# Side-chain replacements at an antibody interface with a DUF423-domain-containing protein

The target is a DUF423-domain-containing protein from Trypanosomatidae.

Target sequence: MMSLKSAHVPMMLVGAIGASSFAMDYVGSRLKTKLNMRQRRSWLIANQYHMSHTVALAAIAWMMTLAKESPEASSRLQKGFYLVMAGAFGFAGSIYSLSLRWCPKFMGPLTPTSGLVLVLGWINVGLAGLYW

Starting antibody Fv, with heavy (HC) and light (LC) chains each numbered sequentially: VH: QVQLVQSGAEVKKPGSSVKVSCKASGYTFSDYAIEWVRQAPGQGLEWMGIIIIVLGLTDYNQRFKGRVTITADESTSTAYMELSSLRSEDTAVYYCARDQYEDDELETLWGQGTLVTVSS VL: DIVMTQTPLSLSVTPGQPASISCRSSQSLLDSYGDTWLHWYLQKPGQSPQLLIYEVSNRASGVPDRFSGSGSGTDFTLKISRVEAEDVGVYYCMQELQRPYTFGQGTKLEIK

Co-folded model of the target and the binder:
């Protein structure tokens, strides 16, 4: 719980995010009346990012356990994990919300901002390789 | 055939409530949202609320100040709209409607309407 | 709430002549994806409303090509190139950008 080396919280987060990606795919398939073609394509794109980054986060969480004896690599992987998680979740989540026309003024800027956060997360993951 | 059939006309006294039914046939009921719209005699259309059946979500026009309740029964493929604390201003034709996108085209389906008359 | 204002509220047209109905919204109906959520409905006498035009300019299935819609942002127009007897009724614009969804006051079209 207080250990910097614990992977318990990252793995629980991956489990929750992975489960939610299937739930959102199911919801998208059932929303025939509220999504035009452009919104359906955007929902599918968001769900693809949601699912693919679930797998990526699981891999990053595993790399954190492998790099725990390197403080620099472990620090970069941890930053990468939470930035990729925040970026991917914000990106997919904002697109889901915009497709339902839910809080559109707030959610519109969130999509590109989350994309930038996601890029920064992957940069941190890559930088961990310099210290491994 | 795809249709929405509503319950018959009603005459109600002020202060009472009315529950209008909208039975769907010819399609998978839970895949769609049902909306309710009313039209006072000689007046325009007024949106009352929506139920997104698969999500169990409702949203209402706040003009009705919580007097409207929209529900759905999936086992009978029937949506309901209940309007409480009726006033003479609530005399109107009440419609249920279903909109959907099929093959990138918006399609609409409306019930036949239900006249609710509120008089003493 | 988004207020929808139609003009004119009543229109008498000789058969075969064009007609034009304007609708103005109190705020832009453009969403973040670039879709504009403005629809047109026709209510013929004694009938339930029926969809004519969705998302500004797209004709619903079975709607004749003499009906066309145009506009952007807050200003929209429904045009009928040649009015026929079957076109009588009340025309409503409606926004579906934000709940509560709202309709214009209606424009009654009559044949002279």
């Amino acid at each position: 719980m207080m250990s910097l080396k614990s992977a318990h919280v990252p793995m629980m987060l991956v489990g929750a995010i992975g489960a939610s990606s299937f739930a959102m795919d199911y919801v998208g398939s059932r929303l025939k009346t509220k999504l035009n073609m452009r919104q359906r394509r955007s929902w599918l794109i968001a769900n693809q990012y949601h699912m693919s980054h679930t797998v990526a986060l699981a891999a990053i969480a595993w790399m954190m356990t492998l790099a725990k004896e390197s403080p620099e690599a472990s620090s970069r992987l941890q930053k990468g994990f939470y930035l990729v998680m925040a970026g991917a979740f914000g990106f997919a989540g904002s697109i889901y919300s915009l497709s339902l026309r839910w809080c559109p003024k707030f959610m519109g800027p969130l999509t590109p901002t989350s994309g930038l956060v996601l890029v920064l997360g992957w940069i941190n993951v890559g930088l961990a390789g310099l210290y491994w | 055939q795809v249709q929405l059939v509503q319950s018959g006309a009603e005459v109600k006294k002020p202060g009472s409530s009315v529950k209008v039914s909208c039975k769907a046939s010819g399609y998978t009921f839970s895949d769609y949202a049902i909306e309710w719209v009313r039209q006072a005699p000689g007046q325009g259309l007024e949106w009352m609320g929506i139920i997104i059946i698969v999500l169990g979500l409702t949203d209402y026009n706040q003009r009705f100040k919580g007097r409207v309740t929209i529900t759905a029964d999936e086992s009978t493929s029937t949506a309901y709209m209940e309007l409480s604390s009726l006033r003479s201003e609530d005399t109107a034709v009440y419609y249920c409607a279903r909109d959907q996108y099929e093959d990138d085209e918006l399609e609409t389906l409306w019930g036949q309407g239900t006249l609710v008359t509120v008089s003493s | 709430d988004i207020v929808m204002t139609q003009t004119p509220l009543s229109l008498s047209v000789t058969p075969g002549q064009p007609a034009s109905i304007s609708c103005r919204s109190s705020q832009s109906l453009l969403d973040s994806y670039g879709d504009t959520w403005l629809h047109w409905y026709l209510q013929k006498p004694g009938q339930s409303p029926q969809l004519l035009i969705y998302e500004v300019s797209n004709r619903a299935s079975g709607v004749p090509d003499r009906f066309s819609g145009s506009g952007s942002g807050t200003d929209f127009t429904l045009k009928i190139s040649r009015v026929e007897a079957e076109d009588v009724g009340v025309y409503y614009c409606m926004q579906e950008l934000q709940r509560p969804y709202t309709f214009g006051q209606g424009t009654k079209l009559e044949i002279k």

All structures here are predicted, and every binding outcome is computed from them rather than measured.

## LC CDR3 and HC CDR3

Candidate 1 changes LC Arg99 to His, and under this replacement predicted binding is better. The CDR3 arginine only grazes target Leu100 and Trp102, whereas histidine rests against Trp102, suggesting that a compact ring suits the indole. HC packing also extends, although HC Asp31 loses its salt bridge to target Lys32. This candidate becomes the parent, the design on which further replacements are made.

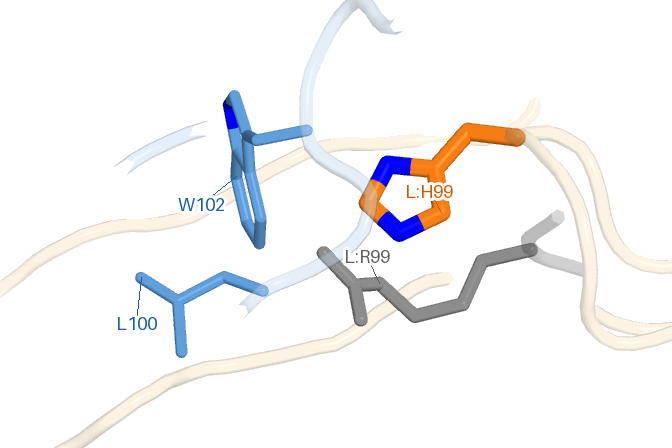
LC Arg99 to His beside target Leu100 and Trp102, with the old side chain gray, the new one orange and target residues blue. Only one of the repeated predictions is pictured each time, with dashes for its possible hydrogen bonds; the text goes by what most predictions agree on, which may be fewer bonds.

Candidate 2 changes HC Asp104 to Ser in CDR3, and as a result much predicted affinity is lost. Aspartate lies against target Met37 and hydrogen-bonds to its backbone. Serine may be too short to do the same, but the complex cannot be modelled reliably, so the cause is uncertain. The parent is kept.

In candidate 3, HC Asp104 to Leu shifts predicted binding unfavorably. Leucine still touches target Met37, but its side chain cannot form the hydrogen bond. Together with the serine result, this suggests that the site favors a carboxylate able to reach the target backbone. HC Asp104 stays.

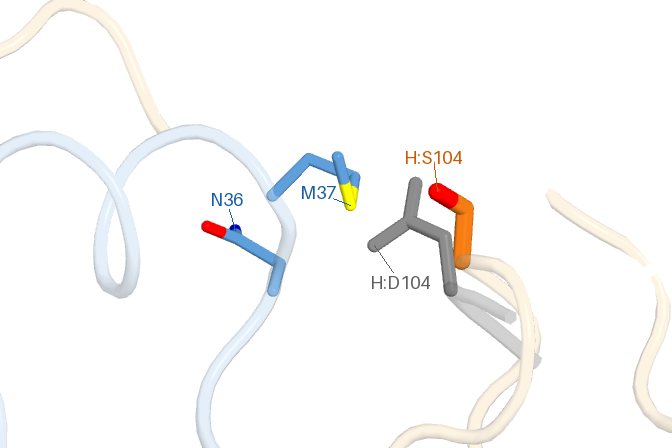
HC Asp104 to Ser beside target Asn36 and Met37.

Candidate 3 has the same neighbors on the target as candidate 2.

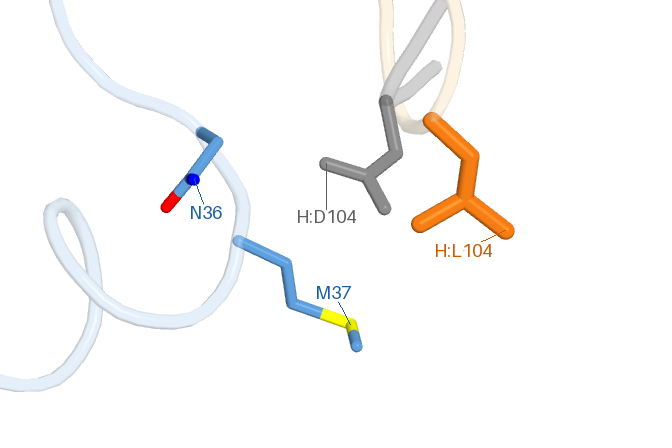
HC Asp104 to Leu beside target Asn36 and Met37.

## HC CDR2 and the LC contact surface

Once HC Ile52 to Tyr and LC Trp37 to Gln are introduced in candidate 4, the modelled interaction weakens greatly. In the parent, the CDR2 isoleucine meets target Leu100 and Trp102, while the framework tryptophan covers target Asn36, Gln39 and Arg101. The candidate yields no dependable structure. Crowding by tyrosine and loss of the indole surface are both plausible causes, and neither replacement is retained.

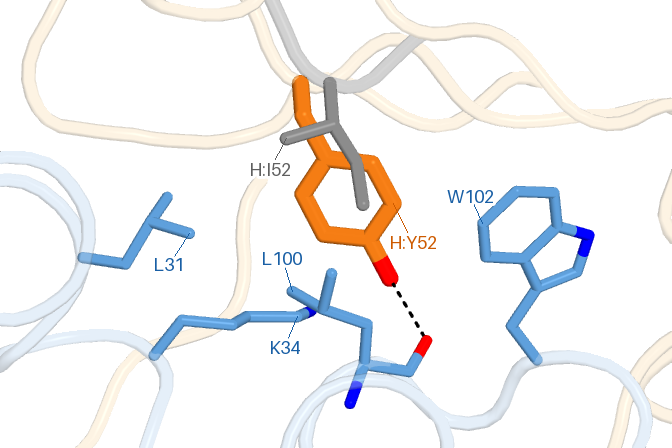
HC Ile52 to Tyr with target Leu31, Lys34, Leu100 and Trp102.

Candidate 5 combines LC Tyr33 to Asn with LC Glu96 to Asp, and predicted binding is far better. In CDR1, asparagine keeps the backbone hydrogen bond to target Arg38 and trades the ring's packing against target Arg38, Ser42 and Leu98 for a hydrogen bond to Ser42. In CDR3, aspartate preserves the salt bridge and backbone hydrogen bond to target Arg101. Target Lys34 loses its salt bridges to LC position 96 and HC Glu35 but gains contact with HC Ile50. Shorter polar side chains may fit this surface more comfortably, although their contributions cannot be separated. Both enter the parent.

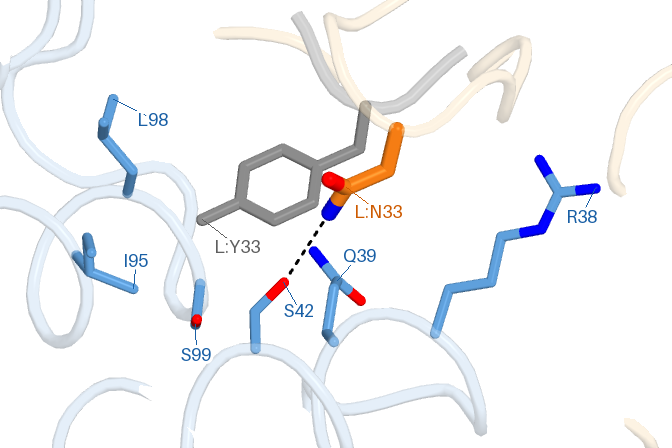
LC Tyr33 to Asn with target Arg38, Gln39, Ser42, Ile95, Leu98 and Ser99.

As a result of LC Trp37 to Leu, candidate 6 loses a great deal of predicted affinity. Tryptophan spans target Asn36, Gln39 and Arg101, but leucine scarcely reaches the latter two. New backbone hydrogen bonds appear elsewhere, while HC Asp31 loses contacts with target Arg30 and Lys32. A broad aromatic face probably supports the target's flat amide and guanidinium groups better than a branched chain does. The parent stands.

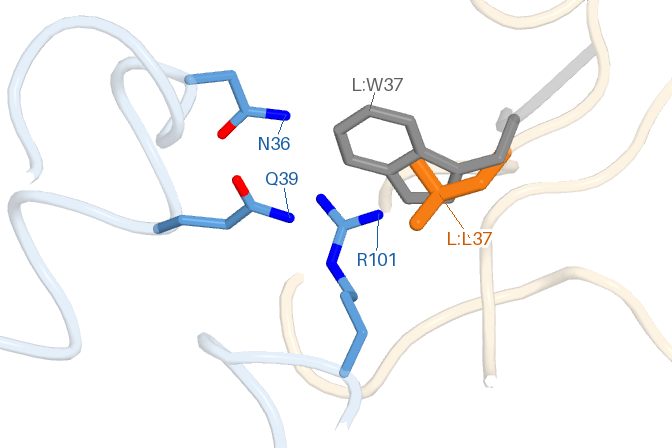
LC Trp37 to Leu with target Asn36, Gln39 and Arg101.

Candidate 7 places LC His99 to Arg in the parent, which shifts computed binding very unfavorably. Arginine maintains contact with target Trp102 and even adds a hydrogen bond to the backbone of target Leu100, so the local contacts do not explain the result. Elsewhere, salt bridges form while HC Asp31 and Ile50 lose packing. The preference agrees with candidate 1, and histidine stays.

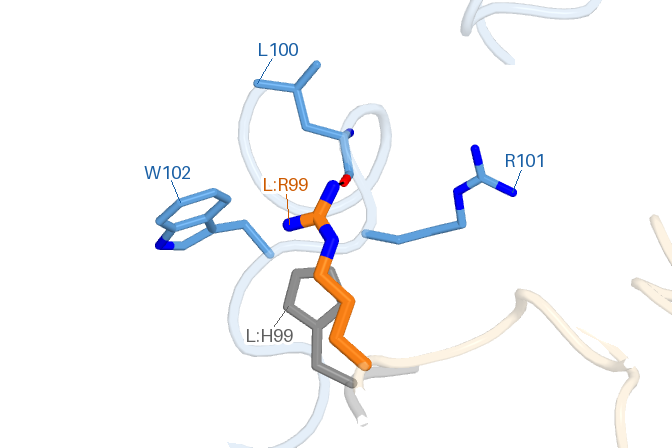
LC His99 to Arg with target Leu100, Arg101 and Trp102.

Once LC Ser32 to Phe and LC Trp37 to Leu are introduced in candidate 8, the predicted interaction weakens. The CDR1 serine has no stable partner, whereas phenylalanine reaches target Ser42, Ile95 and Leu98. Leucine again gives up most of the tryptophan's contact with target Asn36, Gln39 and Arg101. The loss is milder than with leucine alone in the same parent, suggesting that phenylalanine partly compensates. The pair is not carried forward.

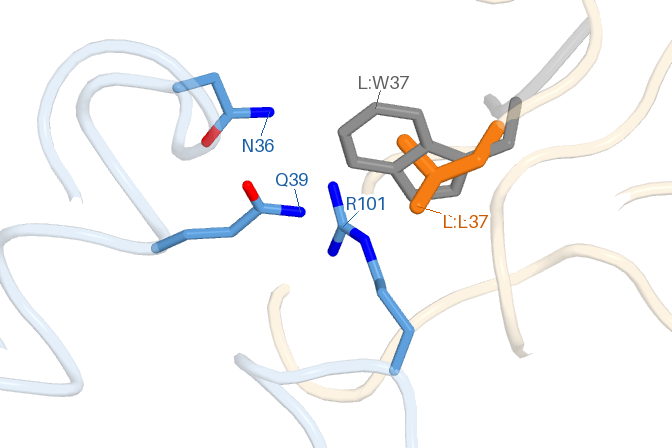
LC Trp37 to Leu in candidate 8, with target Asn36, Gln39 and Arg101.

## HC CDR2 and the region around LC CDR1

Under HC Leu55 to Tyr, in candidate 9, predicted binding is far worse. The CDR2 leucine makes a nonpolar contact with Val27 on a target helix. A larger ring bearing a hydroxyl may fit poorly there, but the modelled arrangement is too uncertain to show this. Leucine is retained.

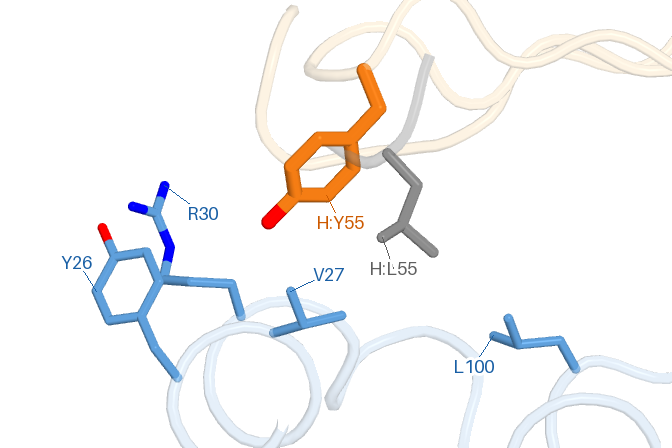
HC Leu55 to Tyr with target Tyr26, Val27, Arg30 and Leu100.

Candidate 10 changes LC Asp35 to Leu in CDR1, and computed affinity falls as a result. Aspartate hydrogen-bonds to target Asn36 and pairs with the charge of target Arg38. Leucine offers only packing against target Arg38 and Gln39, apparently a poor exchange on so polar a surface. The parent is unchanged.

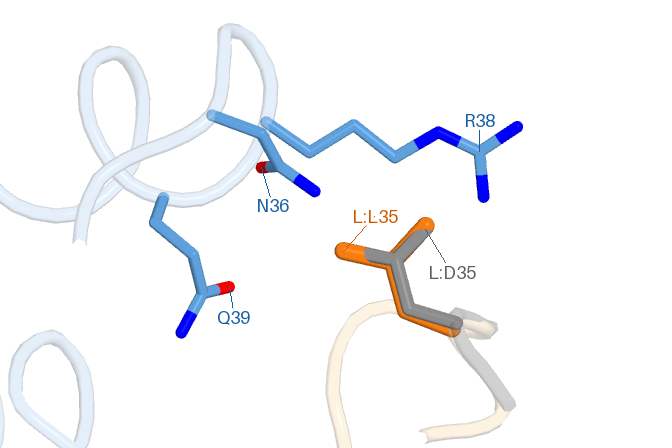
LC Asp35 to Leu with target Asn36, Arg38 and Gln39.

HC Leu55 to Phe and HC Leu57 to Ile, placed together in candidate 11, shift predicted binding sharply for the worse. Phenylalanine extends the contact with target Val27 to Tyr26, Arg30 and Leu31, but isoleucine loses the leucine's hold on target Trp102. HC Ser30 and Asp31 also lose hydrogen bonds to target Arg30 and Lys32, respectively. Either the added bulk or the altered branching could be responsible, and both leucines stay.

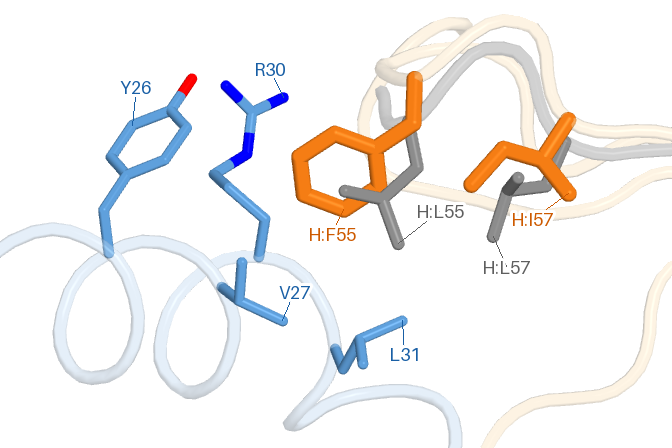
HC Leu55 to Phe and HC Leu57 to Ile, with the old binder laid onto the new pose beside target Tyr26, Val27, Arg30 and Leu31.

Once HC Val54 to Leu and LC Ser32 to Phe are introduced in candidate 12, the modelled interaction strengthens. The CDR2 valine touches only target Arg30, while the longer leucine also reaches target Val27 and Leu31. Phenylalanine settles against target Ser42, Leu98 and Ser99, where serine makes no lasting contact. Both plausibly bury more nonpolar surface. Candidate 8 supports a role for phenylalanine, but the leucine's share is unknown. This candidate becomes the parent.

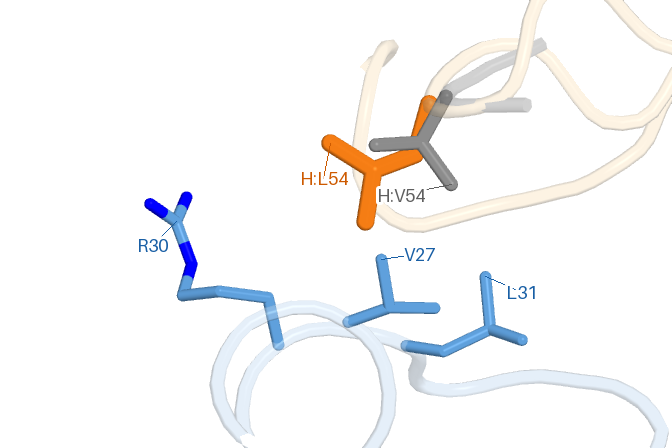
HC Val54 to Leu with target Val27, Arg30 and Leu31.

Under LC Phe32 to Ser and LC Trp37 to Tyr, candidate 13 is predicted to bind worse. Serine forfeits the packing against target Ser42, Leu98 and Ser99. Tyrosine still lies against target Arg101 and hydrogen-bonds to target Gln39, but lacks the tryptophan's packing with target Asn36 and Gln39. Reduced coverage at either site may account for the loss, so tyrosine cannot be judged separately. The parent is kept.

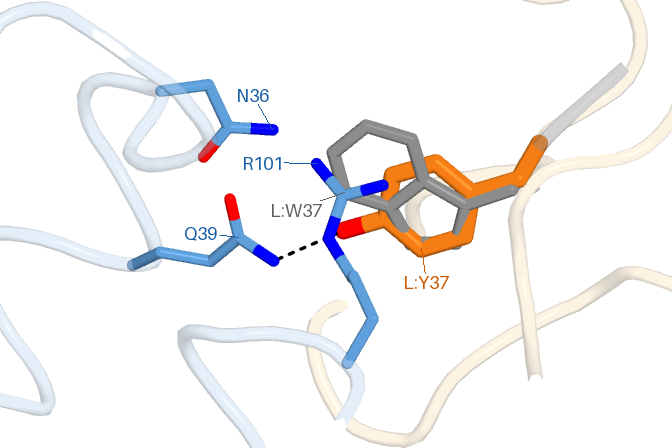
LC Trp37 to Tyr with target Asn36, Gln39 and Arg101.

As a result of HC Leu55 to Lys and LC Gly34 to Pro, predicted affinity drops steeply in candidate 14. In the parent, leucine meets target Val27, and the CDR1 glycine's backbone hydrogen-bonds to target Arg38. Lysine would bring charge to a nonpolar contact, and proline could distort the loop, but without a trustworthy structure both explanations are conjecture. Neither replacement is adopted.

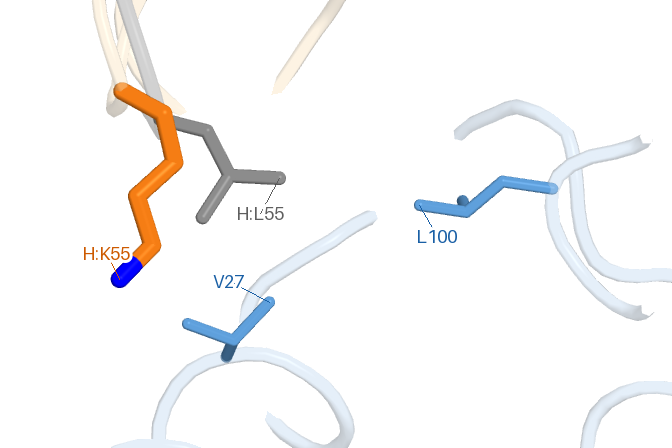
HC Leu55 to Lys, with the candidate laid onto the parent's pose beside target Val27 and Leu100.

In candidate 15, LC Asn33 to Thr leaves predicted binding about where it was. Both residues lie against target Arg38 and bond to it through their backbone, while the other hydrogen bond moves from target Ser42 to Gln39. One small polar side chain appears able to stand in for the other. The parent keeps asparagine.

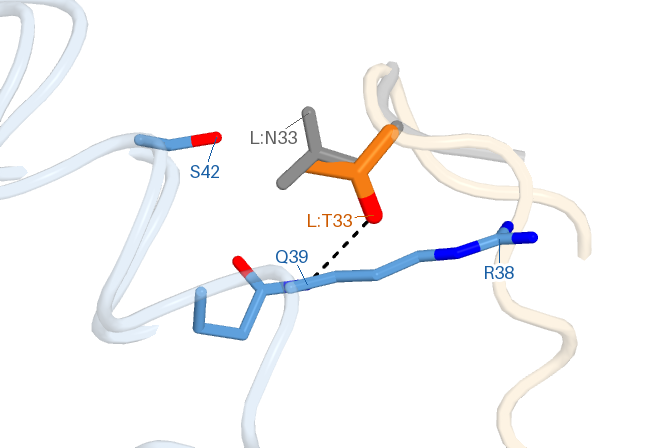
LC Asn33 to Thr with target Arg38, Gln39 and Ser42.

## The whole interface

The best design overall is candidate 12: VH: QVQLVQSGAEVKKPGSSVKVSCKASGYTFSDYAIEWVRQAPGQGLEWMGIIIILLGLTDYNQRFKGRVTITADESTSTAYMELSSLRSEDTAVYYCARDQYEDDELETLWGQGTLVTVSS VL: DIVMTQTPLSLSVTPGQPASISCRSSQSLLDFNGDTWLHWYLQKPGQSPQLLIYEVSNRASGVPDRFSGSGSGTDFTLKISRVEAEDVGVYYCMQDLQHPYTFGQGTKLEIK

It carries HC Val54 to Leu together with LC Ser32 to Phe, Tyr33 to Asn, Glu96 to Asp and Arg99 to His. Its interface is modelled with confidence, and its predicted binding is far better than that of the starting design.

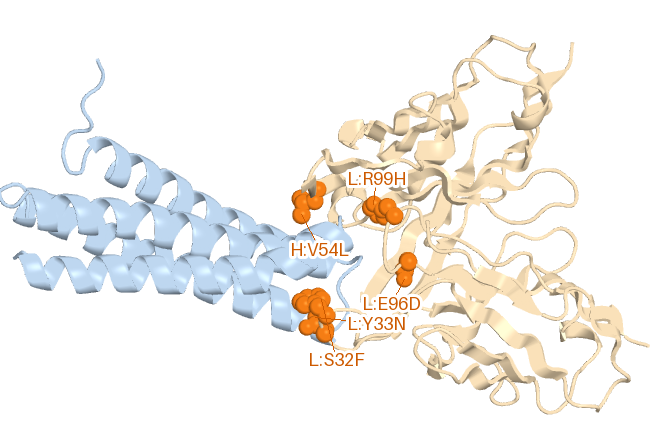
The final complex, with the target pale blue, the binder pale orange and side chains that differ from the start as orange spheres.

Against the target's basic and polar residues, the predictions favor acidic partners: LC Asp35 at target Asn36 and Arg38, with HC Asp104 at the neighboring Met37 backbone. The final model also pairs HC Asp31, HC Glu35 and LC Asp96 with target Arg30, Lys34 and Arg101, respectively, although none is tested alone. A small polar residue, Asn or Thr, suits LC position 33.

Rings are favored at particular LC sites: Trp37 over target Asn36, Gln39 and Arg101, His99 against target Trp102, and probably Phe32 near target Leu98. In HC CDR2, the best model uses aliphatic side chains, with Leu54 and Leu55 at target Val27, and Ile52 and Leu57 at target Trp102.

The predictions argue against removing the carboxylate at LC position 35 or HC position 104, shrinking LC Trp37, or restoring LC Arg99. They also disfavor tyrosine at HC position 55, and possibly phenylalanine or lysine, which appear there only alongside other replacements.